# Side-chain replacements in a nanobody against fructose-1,6-bisphosphatase

Target, fructose-1,6-bisphosphatase: MYGSSCNLVITLGNNNVNGFTLNPSLGEFILTHPNIRTPEHGDTYSINEGKYTKWDEATKAYIDFLKLHQEGGKTYASRYIGSMVADVHRTLMSGGIFAYPVDSENTNGKLRTLYESFPMAFLCEQAGGKATTGAKRVLDIVPRSIHDRCPIFLGSKENVETVEEFFEIYSNNLTSAFR

Starting nanobody, numbered sequentially like the target: EVQLVESGGGLVQPGGSLRLSCAASGFKLKRYYAIHWVRRAPGKGEELVARINTNDGETYYADSVKGRFTISADISKNTAYLQMNSLRVEDTAVYYCAKSFEYIPGFPGTLLFSHWGQGTLVTVSS

A model of the two together, with the target as the first chain:
């Protein structure tokens, strides 16, 4: 359940991200989480699995890898609240990866580049994480319209870099065992 | 950025020993990767010599090197090694260190190296 508290996460740049919690008795936001840093690696992933058959091959392969991979006898944990803000907030604080990829019905992705993907990507990067479309850093996109959409994979630096490797494999046909 | 840097190659006499090192940066050896040693002899194709799964420590060796070569990893130094004993003239090659995921769905039976180094030359001669 999301919402036993109300949280506000802000960055003004300078690699500083702060979290505030509403104190309902005072009617004010109180600084509760100074200098948030996303862990470099996490063992959780967040994605709408109902779209699995509609994902591109790199996304399918990455998620299937996480489901099959075991570290010390543990698999990655799926965590999906179904509210983007809640799933991204958890990812920012605890690490891992949040994904909203392209699918066959939304070939450019569903999230609005300017007012959904960019704010989340900026927060994540300022906290020490990364945000990619799979092939391109989200914040390197040059939007042409407020209506533009893009996919996003964001979270811990190491988890996002693994996504980038999967997209590189599937984009560049890295099928050779040798160079 | 992910990098692999080999070292430890050189000239050695038959029956001798050599230890190759593969220093990794940009990723942790203990996560869902495998490290490989691949060699290319003059006028020949590539041969997978050894592999270690850095997650669970499982190893593989080519029949041509079993009992003579040992692959290992030192997690604290983020470095993999190939100890080569009882070297033979036919072991002469450029040795490459390469990284793969331990498993990629949809590519069974194919080794997919995402990154590899520049190689280090091993020459075994009298």
């Amino acid at each position: 359940m999301y919402g036993s508290s109300c949280n506000l996460v802000i960055t003004l740049g300078n690699n500083n991200v702060n979290g505030f919690t509403l104190n309902p008795s005072l009617g004010e936001f109180i600084l509760t989480h100074p200098n948030i840093r996303t862990p470099e690696h996490g063992d959780t992933y967040s994605i709408n699995e109902g779209k699995y058959t509609k994902w591109d091959e790199a996304t399918k392969a990455y998620i299937d890898f996480l489901k099959l991979h075991q570290e010390g006898g543990k698999t990655y944990a799926s965590r999906y609240i179904g509210s983007m803000v809640a799933d991204v907030h958890r990812t920012l604080m605890s690490g891992g990866i949040f994904a909203y990829p392209v699918d066959s019905e939304n070939t450019n992705g569903k999230l609005r580049t300017l007012y959904e993907s960019f704010p989340m990507a900026f927060l994540c990067e300022q906290a020490g994480g990364k945000a990619t479309t799979g092939a391109k850093r989200v914040l390197d996109i040059v939007p042409r319209s407020i209506h533009d959409r893009c996919p996003i994979f964001l979270g811990s630096k190491e988890n996002v870099e693994t996504v980038e490797e999967f997209f590189e494999i599937y984009s560049n046909n890295l099928t050779s065992a040798f160079r | 950025e992910v990098q692999l840097v080999e070292s430890g190659g050189g000239l050695v006499q038959p029956g001798g020993s050599l230890r190759l090192s593969c220093a990794a940066s940009g990723f942790k050896l203990k996560r869902y990767y495998a490290i490989h040693w691949v060699r290319r002899a003059p006028g020949k194709g590539e041969e997978l010599v050894a592999r270690i799964n850095t997650n669970d420590g499982e190893t593989y060796y080519a029949d041509s090197v079993k009992g003579r070569f040992t692959i290992s990893a030192d997690i604290s130094k983020n470095t993999a090694y190939l100890q080569m004993n009882s070297l033979r003239v036919e072991d002469t090659a450029v040795y490459y260190c390469a990284k793969s995921f331990e498993y990629i769905p949809g590519f069974p039976g194919t080794l997919l190296f995402s990154h590899w180094g520049q190689g280090t030359l091993v020459t075994v001669s009298s």

All structures and effects on binding described here were computed, so they are plausible predictions rather than measurements.

## Ile104 to Leu

The first design changed Ile104 to Leu in the binder's CDR3 loop. The starting nanobody, the initial reference, could not be placed reliably on the target, so the partners of Ile104 were unknown.

Our model suggested that the replacement greatly enhanced recognition of the target. Leu104 rested against Ile169 and Tyr170 on a target helix. Both side chains are hydrophobic and equal in size, so leucine's branching farther from the backbone probably gave the better fit. This design became the reference.

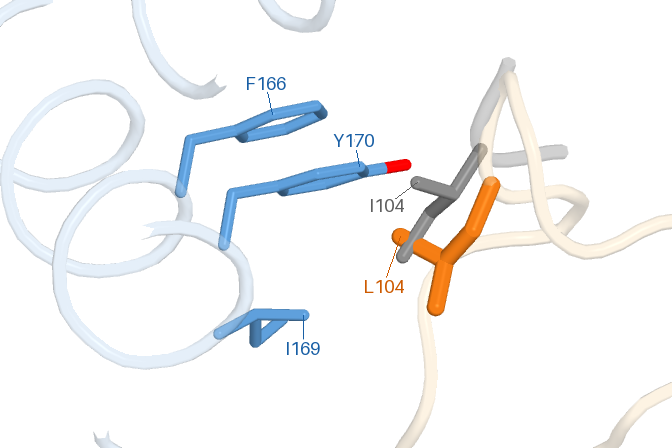
Ile104 to Leu, with the old side chain in gray, the new one in orange, and target residues Phe166, Ile169 and Tyr170 in blue. Only one of the repeated predictions is pictured each time, with dashes for its possible hydrogen bonds; only those that persist from model to model count as bonds in the text.

## Tyr103 to Asn and Leu111 to Ile

This design combined Tyr103 to Asn with Leu111 to Ile, both in CDR3. Tyr103 had lain against the target's Phe65 and Leu68, while Leu111 had touched target Phe178 and shared a backbone hydrogen bond with it.

By the model's reckoning, the variant was a far weaker binder than the reference. Asn103 found no stable partner, and Ile111 kept only the backbone bond. The binder's Tyr33 gained a hydrogen bond to target Thr162, but its Glu102 lost one to His69 and its Leu104 left Tyr170. Small, polar asparagine probably covered the hydrophobic patch poorly, although either replacement could have contributed.

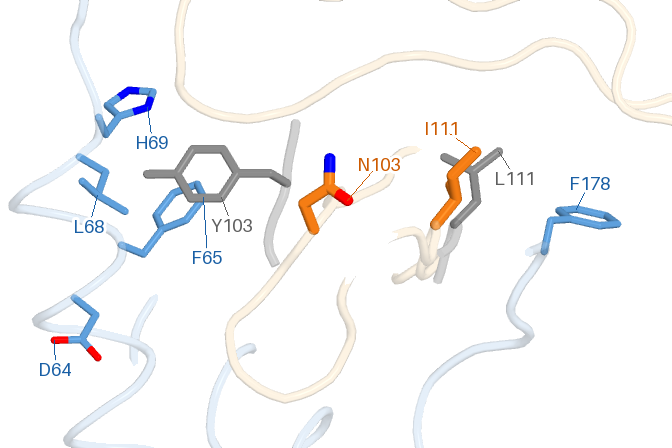
Tyr103 to Asn and Leu111 to Ile, with target residues Phe65, Leu68, His69 and Phe178.

## Tyr32 to Thr

In CDR1, Tyr32 to Thr removed a ring that had contacted the target's Phe65, His69 and Thr162, with a hydrogen bond to the last.

There was reason to expect weaker binding from this replacement. Thr32 reached only His69. The binder's Phe113 picked up target Ser176, but its Arg31, Tyr103 and Leu104 lost their links to target Glu71, Phe65 and Tyr170, respectively. Threonine was probably too short to span the surface that the ring had covered.

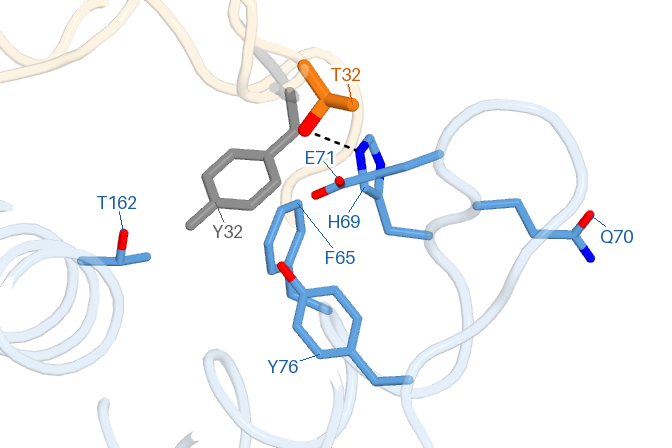
Tyr32 to Thr, with target residues Phe65, His69, Tyr76 and Thr162.

## Arg31 to Ser

Arg31 to Ser altered the neighboring CDR1 position. The arginine had leaned on the target's His41 and formed salt bridges with Glu71 and Glu158.

When introduced into this binder, serine was predicted to impair binding. It merely grazed target His69, and the binder's Leu111 also stopped packing against target Phe178. A short, neutral side chain cannot bridge to the glutamates, which likely explained the decline.

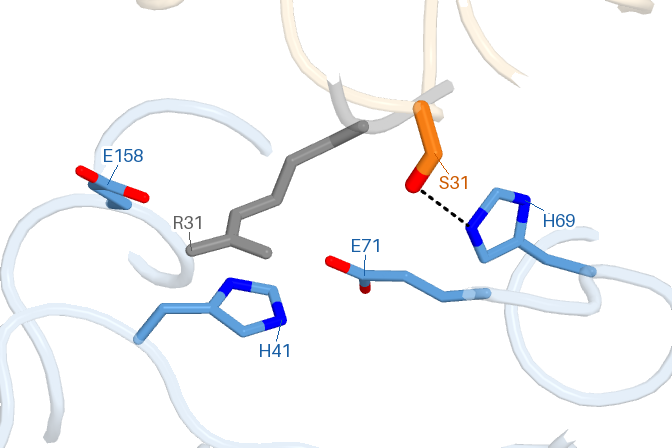
Arg31 to Ser, with target residues His41, His69, Glu71 and Glu158.

## Phe101 to Trp

Phe101 to Trp enlarged a CDR3 ring that had sat against Thr162, Glu165, Phe166 and Ile169, along one face of a target helix.

Our model suggested that this severely hindered recognition. Trp101 reached target Phe65 and hydrogen-bonded to Glu165, but gave up Ile169. The binder's Tyr32 and Tyr103 lost their packing against target Thr162 and Phe65, respectively, and its Glu102 lost the bond to His69. The larger ring apparently won its new contacts by displacing its neighbors.

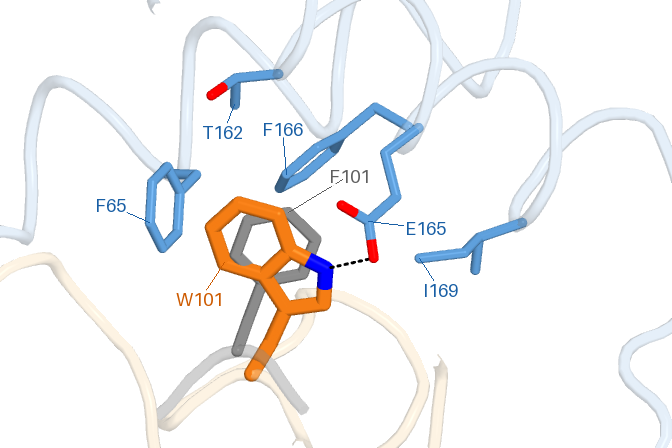
Phe101 to Trp, with target residues Phe65, Thr162, Glu165, Phe166 and Ile169.

## Tyr33 to Asp and His115 to Lys

This design paired Tyr33 to Asp in CDR1 with His115 to Lys in CDR3. Tyr33 had only brushed the target's Thr162 and Glu165, whereas His115 had packed against Glu165 and hydrogen-bonded to it.

The model rated the variant a weaker binder than the reference. Asp33 made no lasting contact, while Lys115 formed a salt bridge with Glu165. The binder's Lys30 and Ser114 gained contacts, but its Arg31 lost target His41 and Glu71, and its Asn55 lost a bond to the backbone of Gln70. An aspartate near acidic Glu165 may have been unfavorable, though neither replacement was tried alone.

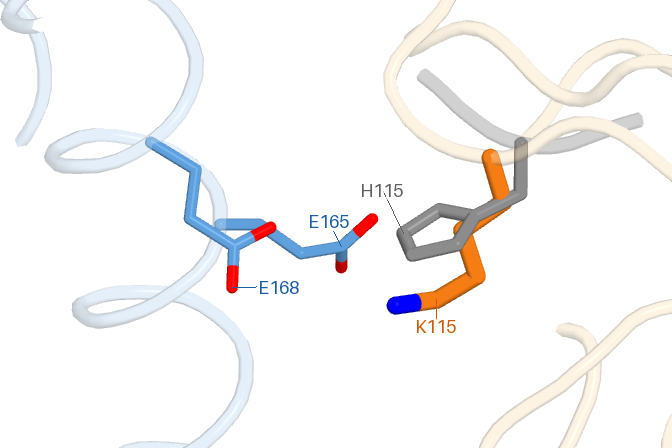
His115 to Lys, with target residues Glu165 and Glu168.

## Tyr32 to Val and Glu102 to Asp

Tyr32 to Val and Glu102 to Asp shortened two binder side chains that met the target's His69. Glu102, in CDR3, had hydrogen-bonded to it, and Tyr32 had contacted it along with Phe65 and Thr162.

There was reason to expect much weaker binding from this pair. The model found no dependable arrangement of the complex, leaving no contacts to interpret. Losing the ring may have hurt, as with threonine, but the share due to aspartate remained unknown.

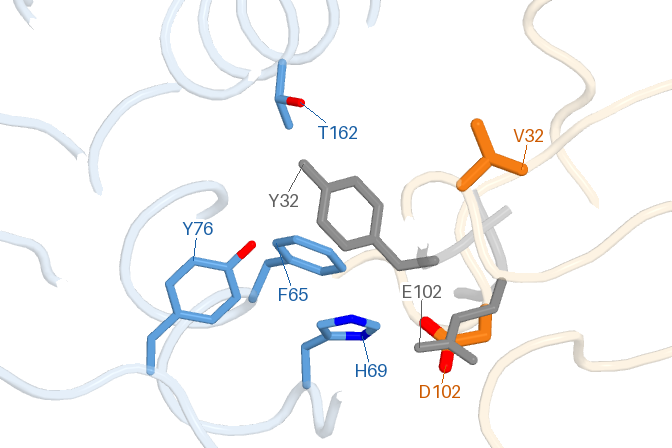
Tyr32 to Val and Glu102 to Asp, with target residues Phe65, His69, Tyr76 and Thr162.

## Tyr32 to Phe and Ser114 to Thr

Tyr32 to Phe removed the hydroxyl from the ring that had touched target Phe65 and His69 and bonded to Thr162. Ser114 to Thr added a methyl group to a CDR3 residue that had hydrogen-bonded to target Glu165.

Introduced together, the replacements were predicted to improve binding. Phe32 lost the hydrogen bond but kept its packing partners and added the target's His41 and Tyr76. Thr114 traded its own bond for contact with target Ile169, while the binder's Leu48 and Leu111 let go of target Phe178. Better nonpolar packing plausibly outweighed these losses, though the credit could not be divided. This design became the reference, carrying Leu104 as well.

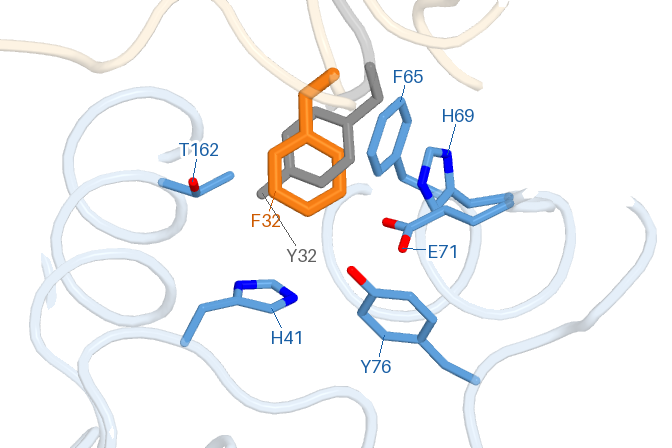
Tyr32 to Phe, with target residues His41, Phe65, His69, Tyr76 and Thr162.

## Tyr103 to Arg

Tyr103 to Arg put a flexible, charged side chain in place of the CDR3 ring that had covered the target's Phe65 and Leu68.

Our model suggested that the replacement strongly hindered recognition. Arg103 held on to Leu68 but not Phe65, even as the binder's Leu104 gained contact with target Phe166 and Ile169. Like the earlier asparagine design, this pointed to a need for an aromatic ring beside Phe65.

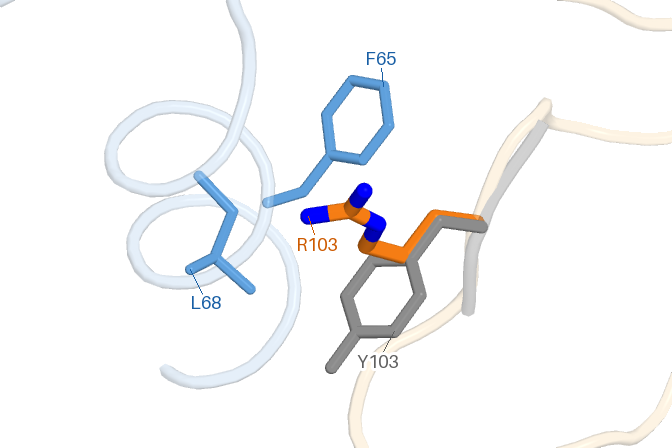
Tyr103 to Arg, with target residues Phe65 and Leu68.

## Phe101 to Tyr

Phe101 to Tyr added a hydroxyl to a binder ring that, in the reference, lay among the target's Phe65, Thr162, Glu165, Phe166 and Ile169.

By the model's reckoning, this variant bound more weakly than the reference. Tyr101 kept all those partners and hydrogen-bonded to Glu165, and the binder's Leu104 gained target Ile169. However, its Lys28 lost a salt bridge to Glu158, its Tyr33 a hydrogen bond to Glu165, and its Thr114 the contact with Ile169. As with tryptophan, extra bulk and a new hydrogen bond seemed to come at the expense of the surrounding interface.

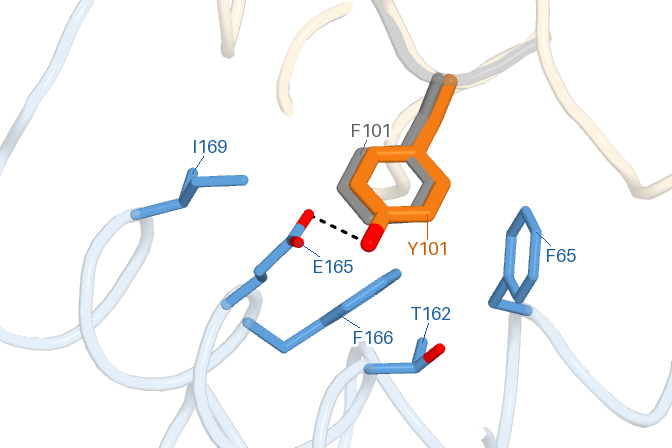
Phe101 to Tyr, with target residues Phe65, Thr162, Glu165, Phe166 and Ile169.

## Thr114 to Ile and His115 to Trp

Thr114 to Ile and His115 to Trp made the end of CDR3 larger and more hydrophobic. Thr114 had rested on the target's Ile169, and His115 had only skimmed Glu165.

There was reason to expect that the pair made binding far weaker. Both new residues contacted Ile169, and Trp115 also reached target Leu174. The binder's Tyr33 and Leu104 gained packing too, but its Tyr103 came away from target Phe65. The added bulk may have shifted the loop, though the contacts did not explain so large a decline.

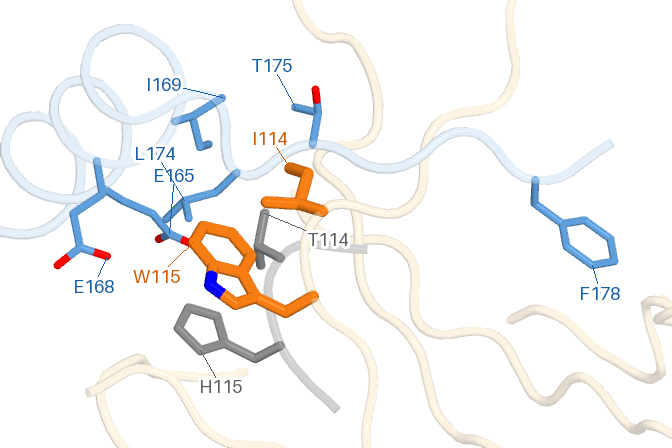
Thr114 to Ile and His115 to Trp, with target residues Glu165, Ile169, Leu174 and Phe178.

## Phe101 to Val and His115 to Ile

This design joined Phe101 to Val with His115 to Ile. Phe101 had been nestled between target Phe65 and the helical stretch from Thr162 to Ile169, while His115 had made only glancing contact with Glu165.

In this binder, the replacements were predicted to impair binding severely. No trustworthy complex emerged, so new contacts could not be assigned. Valine was probably too small to fill the ring's space, although Ile115 may also have played a part.

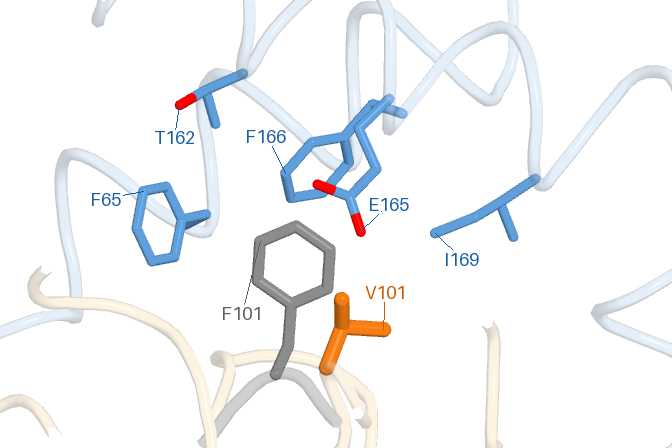
Phe101 to Val, with target residues Phe65, Thr162, Glu165, Phe166 and Ile169.

## Arg31 to Gln

Arg31 to Gln placed a neutral, polar side chain in CDR1. The arginine had hydrogen-bonded to the target's His41, packed against His41 and Glu71, and formed salt bridges with Glu71 and Glu158.

Our model suggested that recognition suffered greatly. Gln31 preserved both interactions with His41 but neither salt bridge. The binder's Tyr33 switched its hydrogen bond from target Glu165 to Thr162, and its Thr114 left Ile169. Taken with the serine design, this implied that the position needed a positive charge within reach of the glutamates.

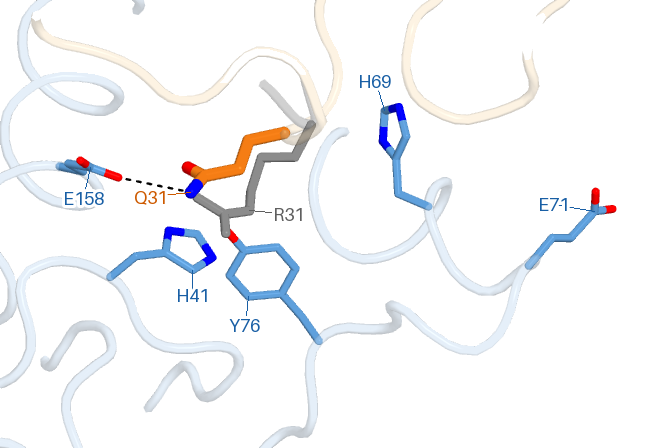
Arg31 to Gln, with target residues His41, Glu71, Tyr76 and Glu158.

## Arg31 to Tyr and Phe101 to Asn

Arg31 to Tyr came together with Phe101 to Asn. Arg31 had engaged the target's His41, Glu71 and Glu158, and Phe101 had covered the patch around Phe65, Phe166 and Ile169.

The model judged this variant a much weaker binder than the reference and could not settle on a placement for it. Without contacts to inspect, the likeliest reading was that losing both the charge and the hydrophobic ring left too little to anchor the loops.

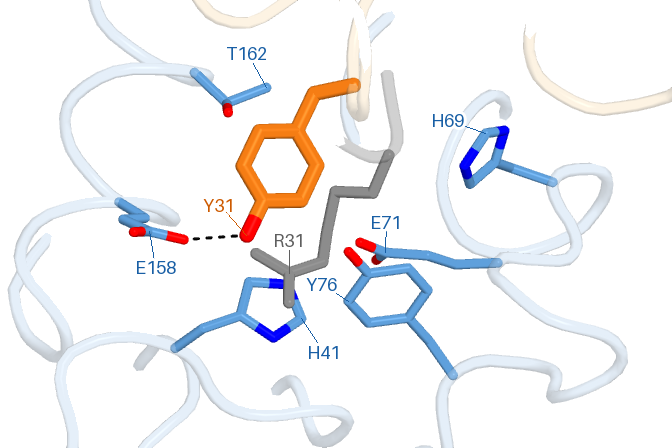
Arg31 to Tyr, with target residues His41, His69, Glu71 and Glu158.

## Tyr103 to Phe

Tyr103 to Phe took the hydroxyl off the CDR3 ring that had lain against the target's Phe65 and Leu68.

There was reason to expect that this made binding stronger. Phe103 retained both partners and added target His69, while the binder's Leu104 gained contact with target Ile169. Unlike asparagine or arginine, phenylalanine preserved the aromatic surface, and it probably settled in more closely without the hydroxyl. This design became the reference.

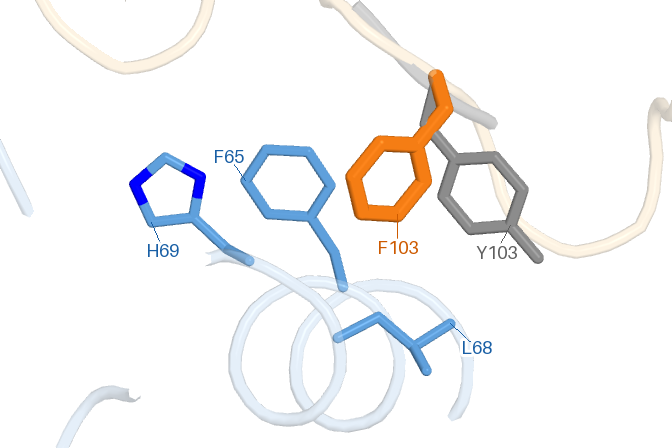
Tyr103 to Phe, with target residues Phe65, Leu68 and His69.

## Tyr32 to Phe, Tyr103 to Phe, Ile104 to Leu and Ser114 to Thr together

The best design overall carried these four replacements. Its complex was modelled with confidence, and it was predicted to bind far better than the starting nanobody.

Its sequence: EVQLVESGGGLVQPGGSLRLSCAASGFKLKRFYAIHWVRRAPGKGEELVARINTNDGETYYADSVKGRFTISADISKNTAYLQMNSLRVEDTAVYYCAKSFEFLPGFPGTLLFTHWGQGTLVTVSS

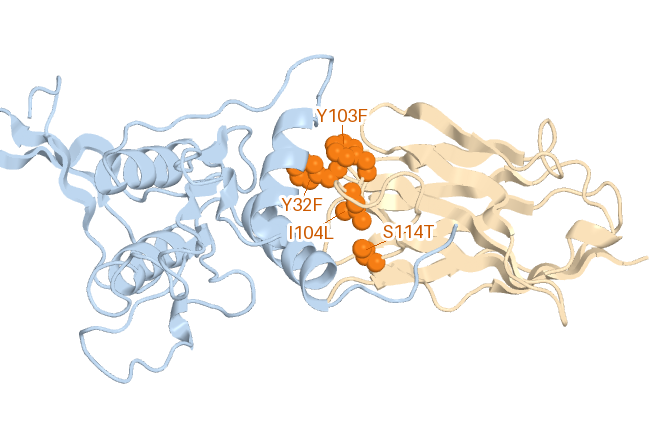
The whole final complex, with the target in pale blue, the binder in pale orange and the side chains that differ from the start as orange spheres.

The predictions favored a binder that covered the target's helical surface around Phe65 and Ile169 with well-fitted hydrophobic side chains. Phenylalanine was preferred at binder positions 101 and 103, and leucine over isoleucine at 104. Position 32 appeared to need an aromatic ring, with phenylalanine favored when paired with Thr114. The binder's Pro105, Phe107, Leu112 and Phe113 extended this surface but were never varied.

Around that core, the predictions favored positive charge facing the target's glutamates, most clearly binder Arg31 against Glu71 and Glu158. In the final model, the binder's Lys28 also bridged to target Glu40 and Glu158, and its Lys99 to Glu165, while its Asn55 and Glu102 hydrogen-bonded to the Gln70 backbone and His69, respectively.

The predictions argued against neutralizing binder position 31, removing the rings at 32, 101 or 103, enlarging Phe101, or placing bulky residues at 114 and 115 together. A new hydrogen bond or salt bridge did not pay off in designs that gave up established contacts elsewhere.